# Side-chain replacements in a nanobody against a HicB family antitoxin

The target is a type II toxin-antitoxin system HicB family antitoxin from an Omnitrophica bacterium.

Target sequence, possibly a single domain: MPNTIEIDGFEAAINYDSDLKMFRGEFLGMNGGVDFYARDSEDLEKEALLSLKVFFQMCQEDGVKPQKTD

Starting nanobody, numbered sequentially along the chain: QVQLQESGGGLVQPGGSLRLSCAASGSISRQSAMGWYRQAPGKQRELVAAIVGEGGTIYADSVKGRFTISRDNAKNTVYLQMNSLKPEDTAVYYCTARSLRRGVVYWGQGTQVTVSS

Structure prediction before any mutation:
């Protein structure tokens, strides 16, 4: 399992939480905290996309850019 | 259709804590996300926190580290634990449930949170 993955051009850091027995990802460089969990690696991308899509929808509704400016 | 009922709002001193609850009339596991928005007088409504999918979370930077969203699927309830409250947190807090598949967002009626001496 890589330490980071790329989802739709966005980078997320991945760790395994042994207490929860789940993978946890957190998107980098966002205007907010955005994470996701999956029980196995095959569900990682699905959960990442779901969190990302929800966050972007919320940003659009609020008139906020999803990523921090350079 | 999902109906949402917020509770737990009230008056609290700066530095205090409150816990908001949102009970859903429909299954929360069928929603893509559940969460809270807030609106202060004279300001636009803004995202506070959301819980997504298998337990992913979203937090506005202004509340990250102070607020914690959680979910109890057995009770069809979502919670917002608010710690280290500031006067700037004063607002009406609205529970939301979001279905990406259906393209809809459900809103509660709101609960007032006031942080003042």
């Amino acid at each position: 399992m890589p330490n980071t993955i790329e989802i739709d051009g966005f980078e997320a850091a991945i760790n395994y939480d042994s207490d929860l027995k789940m993978f946890r990802g957190e998107f980098l460089g966002m205007n907010g905290g955005v994470d996701f969990y999956a029980r196995d690696s095959e569900d990682l991308e699905k959960e990442a996309l779901l969190s990302l899509k929800v966050f972007f929808q919320m940003c659009q509704e609020d008139g906020v850019k999803p990523q921090k400016t350079d | 259709q999902v109906q949402l009922q917020e509770s737990g709002g009230g008056l609290v001193q700066p530095g205090g804590s409150l816990r908001l609850s949102c009970a859903a009339s429909g299954s929360i596991s069928r929603q893509s996300a559940m969460g809270w928005y807030r609106q202060a007088p004279g300001k636009q409504r803004e995202l506070v926190a959301a819980i997504v999918g298998e337990g992913g979370t979203i937090y506005a930077d202004s509340v990250k580290g102070r607020f914690t969203i959680s979910r109890d699927n057995a009770k069809n309830t979502v919670y917002l634990q608010m710690n280290s409250l500031k006067p700037e947190d004063t607002a009406v807090y609205y529970c939301t449930a979001r279905s990406l598949r259906r393209g809809v967002v459900y809103w509660g009626q709101g609960t007032q949170v006031t942080v003042s001496s």

All structures and changes in binding described here are computed, and none has been checked by measurement.

## p.Gly56Met

Binder Gly56, in CDR2, lightly brushes target Asp35, Phe36, Tyr37 and Ser51. What happens with methionine here?

The replacement is predicted to impair binding severely. No reliable binding mode emerges, perhaps because a long, nonpolar side chain fits this spot poorly.

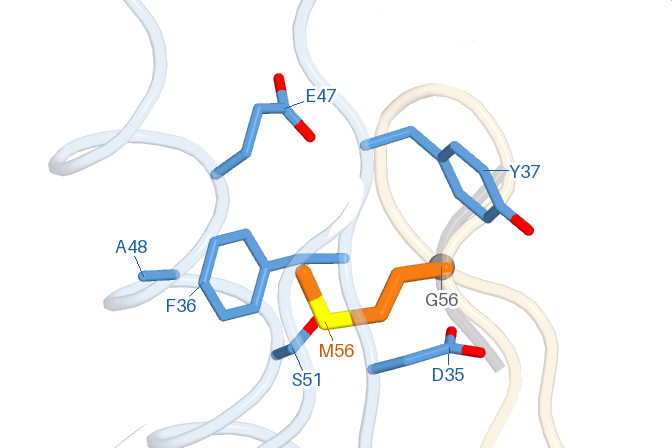
The p.Gly56Met variant overlaid on the earlier pose near target Asp35, Phe36, Tyr37 and Ser51, with the old side chain gray, the new orange and target residues blue. In every panel, a dashed line is a polar contact in that particular model; some don't hold up in repeat predictions, and the text doesn't count them.

## p.Ile58Tyr + p.Arg98Asn

Binder Ile58 rests on target Val54 and Phe55. Arg98, in CDR3, lies against target Met58, hydrogen-bonds to Gln57 and forms a salt bridge with Glu61. How do tyrosine and asparagine compare?

Together they are predicted to impair binding greatly, and the model cannot place the nanobody confidently. Crowding at 58 or the lost charge at 98 could be responsible.

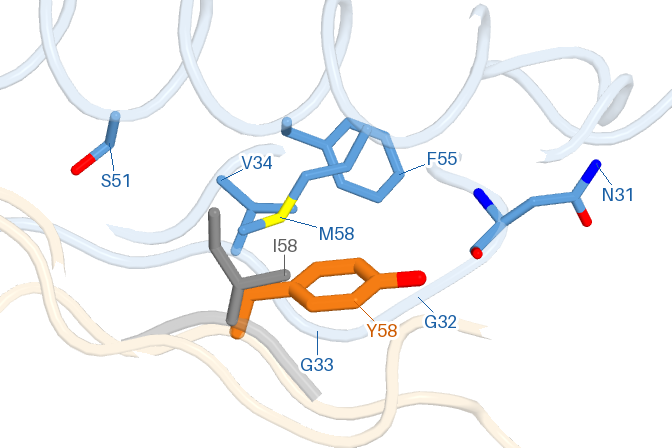
The p.Ile58Tyr replacement overlaid on the earlier pose, near target Val34, Phe55 and Met58.

## p.Gly55Tyr

Binder Gly55, in CDR2, only grazes target Asp35 and Tyr37. What does an aromatic ring do here?

It is predicted to improve binding, and this variant becomes the current lead. Tyr55 settles against target Met22 and Tyr37, probably covering nonpolar surface that glycine leaves open. Binder Glu54 also stops sitting close to the like-charged target Glu47, which may help.

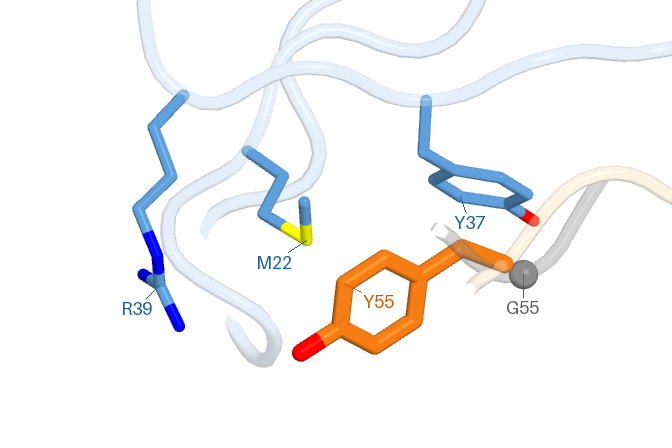
The p.Gly55Tyr replacement beside target Met22, Tyr37 and Arg39.

## p.Tyr55Ser

With binder Tyr55 lying on target Met22 and Tyr37, how does a small, polar serine fare?

This step is predicted to impair binding. Serine still meets target Tyr37 but misses Met22, suggesting that the ring's reach matters.

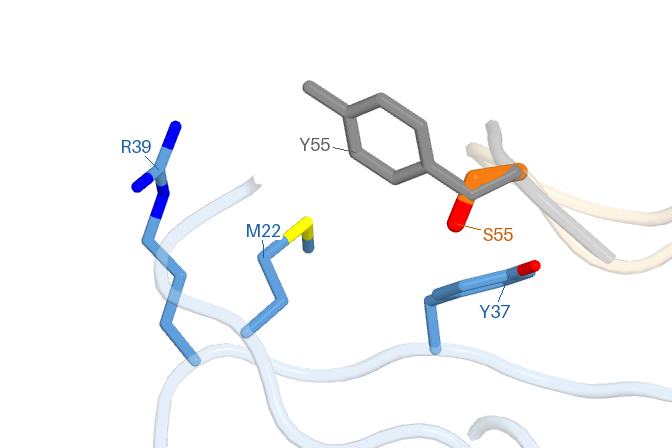
The p.Tyr55Ser replacement beside target Met22, Tyr37 and Arg39.

## p.Gly53Leu

Binder Gly53, in CDR2, makes only faint contact with target Leu50. What follows if it becomes leucine?

Binding is predicted to be heavily impaired. Leu53 does pack against target Leu50, but binder Arg98 loses its hydrogen bond to target Gln57, and binder Leu100 leaves target Lys53. Despite some gains elsewhere, the loop may need glycine's small size or backbone freedom.

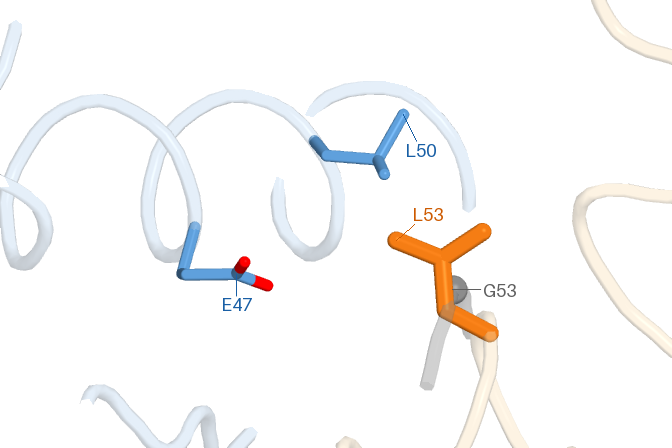
The p.Gly53Leu replacement beside target Glu47 and Leu50.

## p.Tyr55Ile

Binder Tyr55 covers target Met22 and Tyr37. How does branched, nonpolar isoleucine compare?

Isoleucine is predicted to impair binding, so tyrosine stays. It reaches both target residues, though binder Val52 loses contact with target Ser51. A flat ring probably matches this patch better than a branched chain.

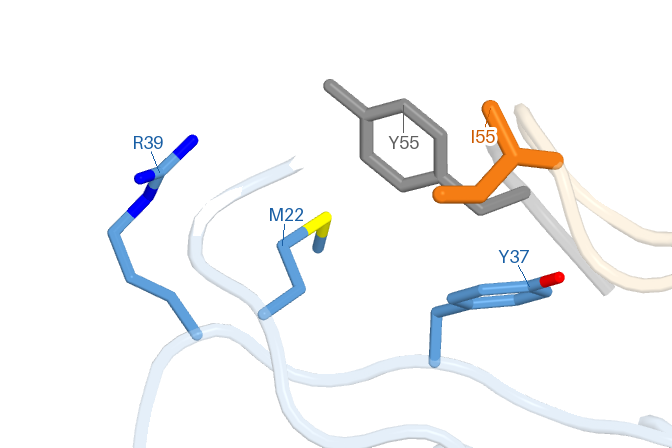
The p.Tyr55Ile replacement beside target Met22, Tyr37 and Arg39.

## p.Tyr55Phe + p.Ile58His

In the current lead, binder Tyr55 contacts target Met22 and Tyr37, while Ile58 contacts target Val34 and Phe55. What do phenylalanine and histidine bring?

The pair is predicted to impair binding sharply, leaving no dependable pose. A polar histidine among nonpolar neighbors is a plausible cause, but the missing hydroxyl at 55 cannot be excluded.

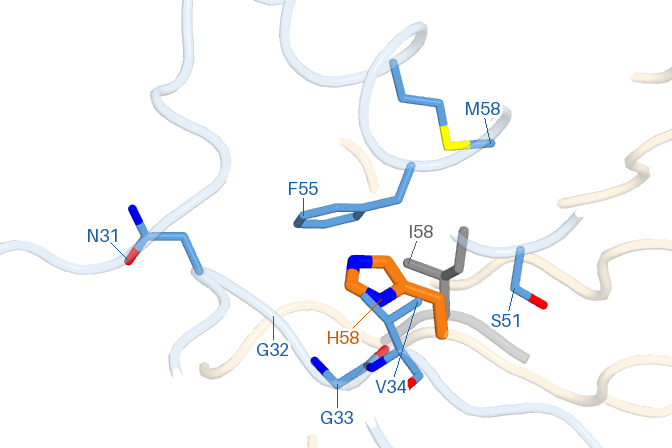
The p.Ile58His replacement overlaid on the earlier pose, near target Val34, Phe55 and Met58.

## p.Gly53Met + p.Leu100Gly

Binder Gly53 skims target Leu50, and Leu100, in CDR3, leans on target Lys53 and Val54. What if the first gains a side chain and the second loses one?

This combination is predicted to impair binding drastically. The nanobody docks differently: Met53 has no lasting partner, and Gly100 just brushes target Arg24, Glu26, Gly33 and Val34. Either replacement might unsettle the original hold on the target helix.

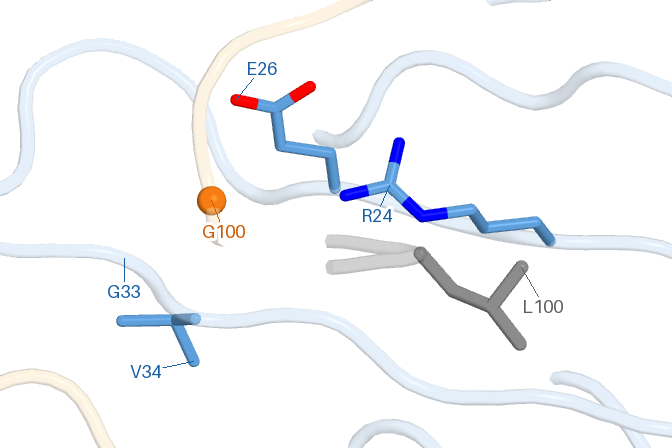
The p.Leu100Gly replacement near target Arg24, Glu26, Gly33 and Val34, with the old binder overlaid on the new pose.

## p.Leu100Tyr

Binder Leu100 sits against target Lys53 and Val54. How does tyrosine behave in its place?

It is predicted to impair binding by a wide margin. Tyr100 makes no consistent target contact, so the larger, stiffer side chain apparently cannot lie where leucine does.

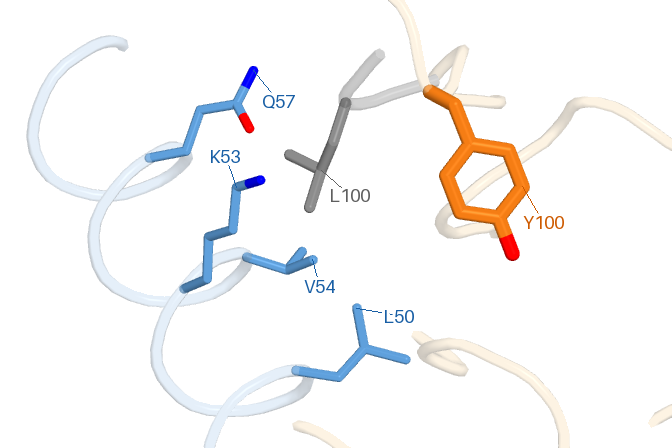
The p.Leu100Tyr replacement with target Leu50, Lys53, Val54 and Gln57.

## p.Gly53Thr

Binder Gly53 scarcely meets target Leu50. What about threonine, which is smaller than leucine or methionine?

Even threonine is predicted to impair binding badly. It touches target Leu50, but binder Val52 loses that contact and binder Ala33 leaves target Val54. Added bulk at 53 seems to displace useful neighbors.

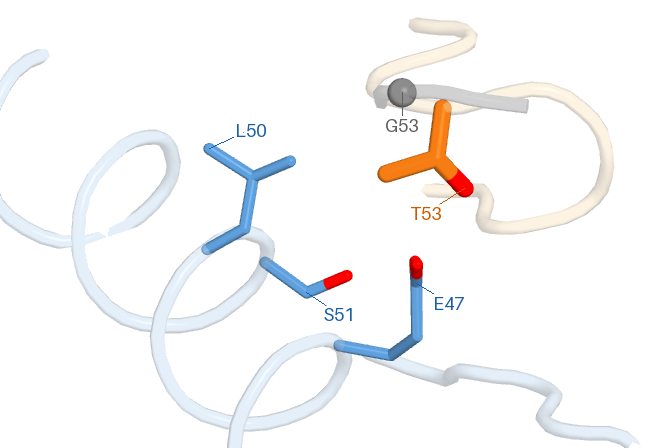
The p.Gly53Thr replacement beside target Glu47, Leu50 and Ser51.

## p.Gly56Asn + p.Ser99Asp

Binder Gly56 grazes target Asp35, Phe36 and Ser51, while Ser99, in CDR3, has no regular partner. What do asparagine and aspartate change?

They are predicted to improve binding, and both enter the current lead. Asn56 rests on target Phe36 and hydrogen-bonds to Glu47, Ser51 and the backbone of Tyr37, while Asp99 has no stable target contact. A compact amide plausibly satisfies polar groups that methionine cannot, although this step does not separate the two replacements.

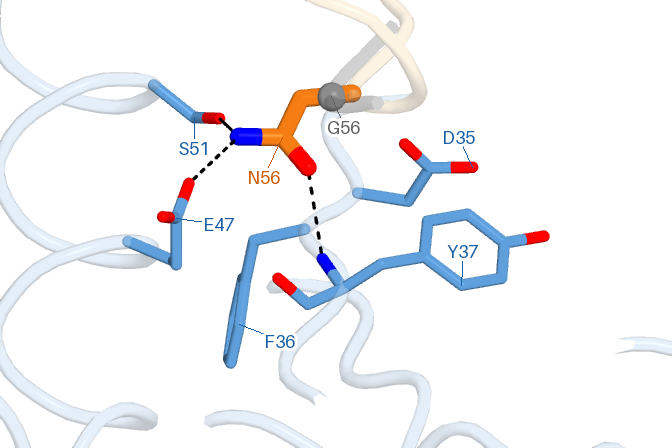
The p.Gly56Asn replacement among target Asp35, Phe36, Tyr37, Glu47 and Ser51.

## p.Tyr59Trp

Binder Tyr59 forms a backbone-to-backbone hydrogen bond with target Gly33. What difference does tryptophan make?

Tryptophan is predicted to improve binding and joins the current lead. The backbone bond remains, and the ring spreads over target Glu26, Gly33, Val34 and Asp35. That broader coverage of the strands likely outweighs the lost salt bridge between binder Lys64 and target Glu26.

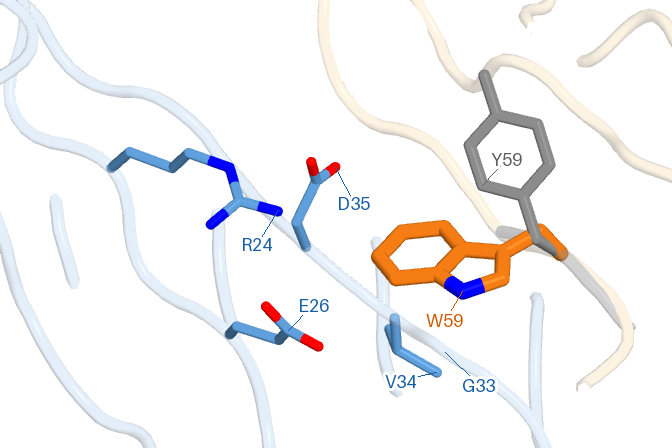
The p.Tyr59Trp replacement beside target Arg24, Glu26, Gly33, Val34 and Asp35.

## p.Asn56Pro + p.Ile58Pro

Binder Asn56 touches target Phe36 and bonds to Tyr37, Glu47 and Ser51, while Ile58 lies on target Val54 and Phe55. How does proline at both positions play out?

The prolines are predicted to impair binding profoundly, and no trustworthy complex is modelled. They remove the asparagine's hydrogen-bonding groups and may distort the backbone that pairs with the target strand.

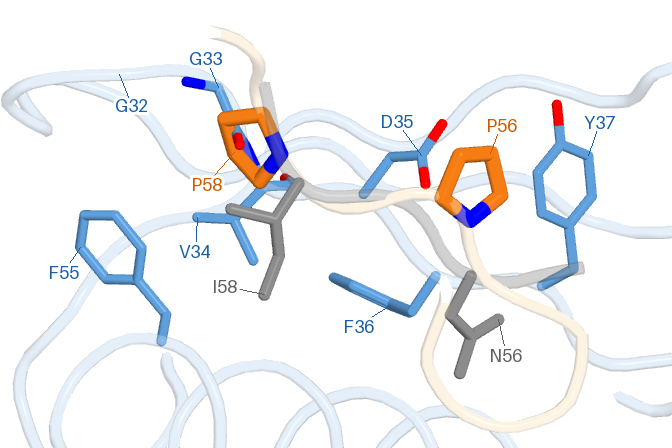
The p.Asn56Pro + p.Ile58Pro variant overlaid on the earlier pose, near target Gly33 through Tyr37 and Phe55.

## p.Thr57Lys

Binder Thr57 hydrogen-bonds to target Asp35 through both backbone and side chain. What does a positive lysine do beside this acid?

Binding is predicted to stay about the same, and threonine is kept. Lys57 preserves the backbone bonds, loses the side-chain bond and forms no salt bridge. The backbone seems to do most of the work here.

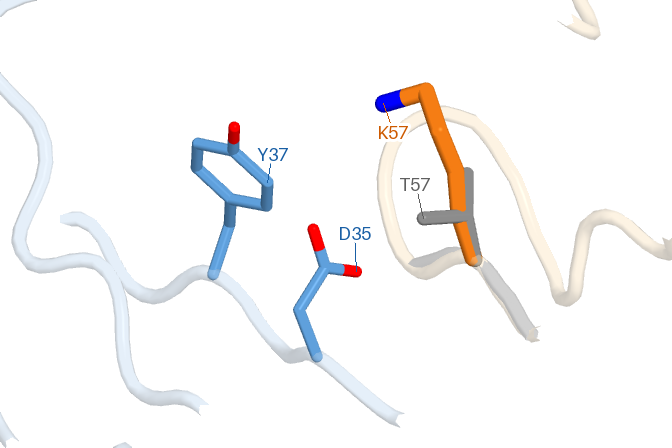
The p.Thr57Lys replacement beside target Asp35 and Tyr37.

## p.Tyr55Gly + p.Trp59Tyr

Binder Tyr55 now contacts target Leu20, Met22 and Tyr37, and Trp59 covers target Glu26 and Gly33 through Asp35. What happens when both revert, with Asn56 and Asp99 in place?

The reversal is predicted to impair binding substantially. Gly55 merely skims target Asp35 and Tyr37, and Tyr59 keeps only its backbone bond. Binder Asn56 also loses its bond to target Ser51, and binder Glu54 returns near target Glu47. The loss is consistent with both rings contributing, as each does when introduced alone.

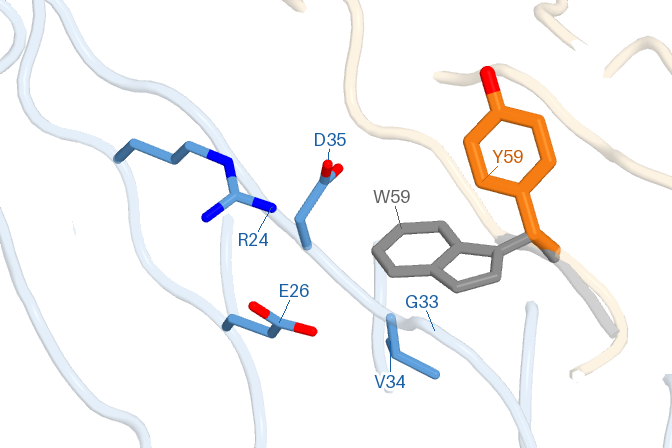
The p.Trp59Tyr replacement beside target Arg24, Glu26, Gly33, Val34 and Asp35.

## p.Val52Tyr + p.Trp59Tyr

Binder Val52 nestles against target Leu50 and Val54, while Trp59 lies over the strands and bonds to target Gly33. How does tyrosine suit the two positions?

This step is predicted to impair binding severely, with no credible docking. Since Tyr59 permits a pose in earlier designs, crowding by Tyr52 is the likelier cause, though it is not tested alone.

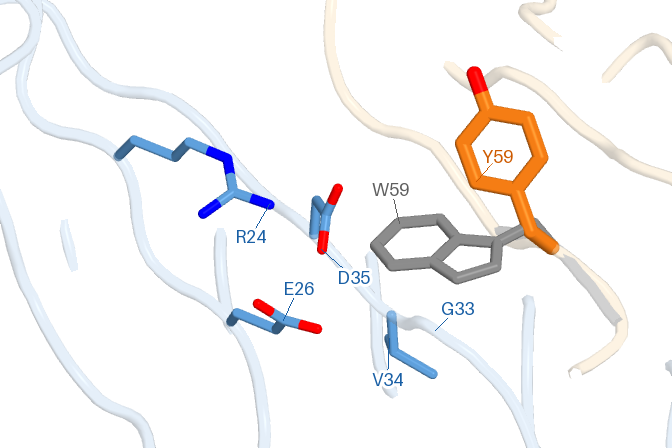
The p.Trp59Tyr replacement overlaid on the earlier pose, near target Arg24, Glu26, Gly33, Val34 and Asp35.

## The resulting design and the target's preferences

The best design carries p.Gly55Tyr + p.Gly56Asn + p.Tyr59Trp + p.Ser99Asp. It has a confidently modelled interface and is predicted to bind far better than the starting nanobody.

Final sequence: QVQLQESGGGLVQPGGSLRLSCAASGSISRQSAMGWYRQAPGKQRELVAAIVGEYNTIWADSVKGRFTISRDNAKNTVYLQMNSLKPEDTAVYYCTARDLRRGVVYWGQGTQVTVSS

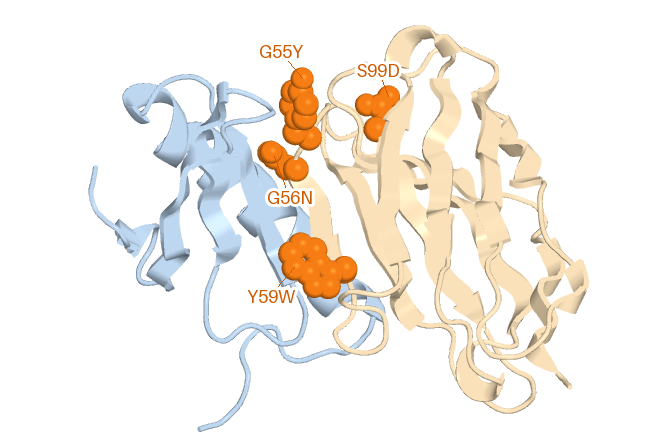
The final complex, with the target pale blue, the binder pale orange and side chains that differ from the start as orange spheres.

The predictions favor a CDR2 that pairs with the target's Gly33 to Asp35 strand through the backbones of binder residues 57 and 59. They favor tyrosine at binder 55 over target Leu20, Met22 and Tyr37, and tryptophan at 59 across the strands. At 56, a compact polar side chain appears to suit target Glu47, Ser51 and the Tyr37 backbone.

On the target helix, the preferred design uses aliphatic binder residues: Val52, Ile58 and Leu100 against target Leu50, Val54 and Phe55, with Leu47 and Ala50 on target Met58. Binder Arg98 and Asp61 supply salt bridges to target Glu61 and Lys68, and binder Tyr37 bonds to target Asp62.

The predictions argue against replacing binder Gly53, or using serine or isoleucine at 55, methionine at 56 or tyrosine at 100. Tyrosine at 52, rings at 58 and prolines at 56 and 58 also look unfavorable, though that evidence comes only from paired replacements.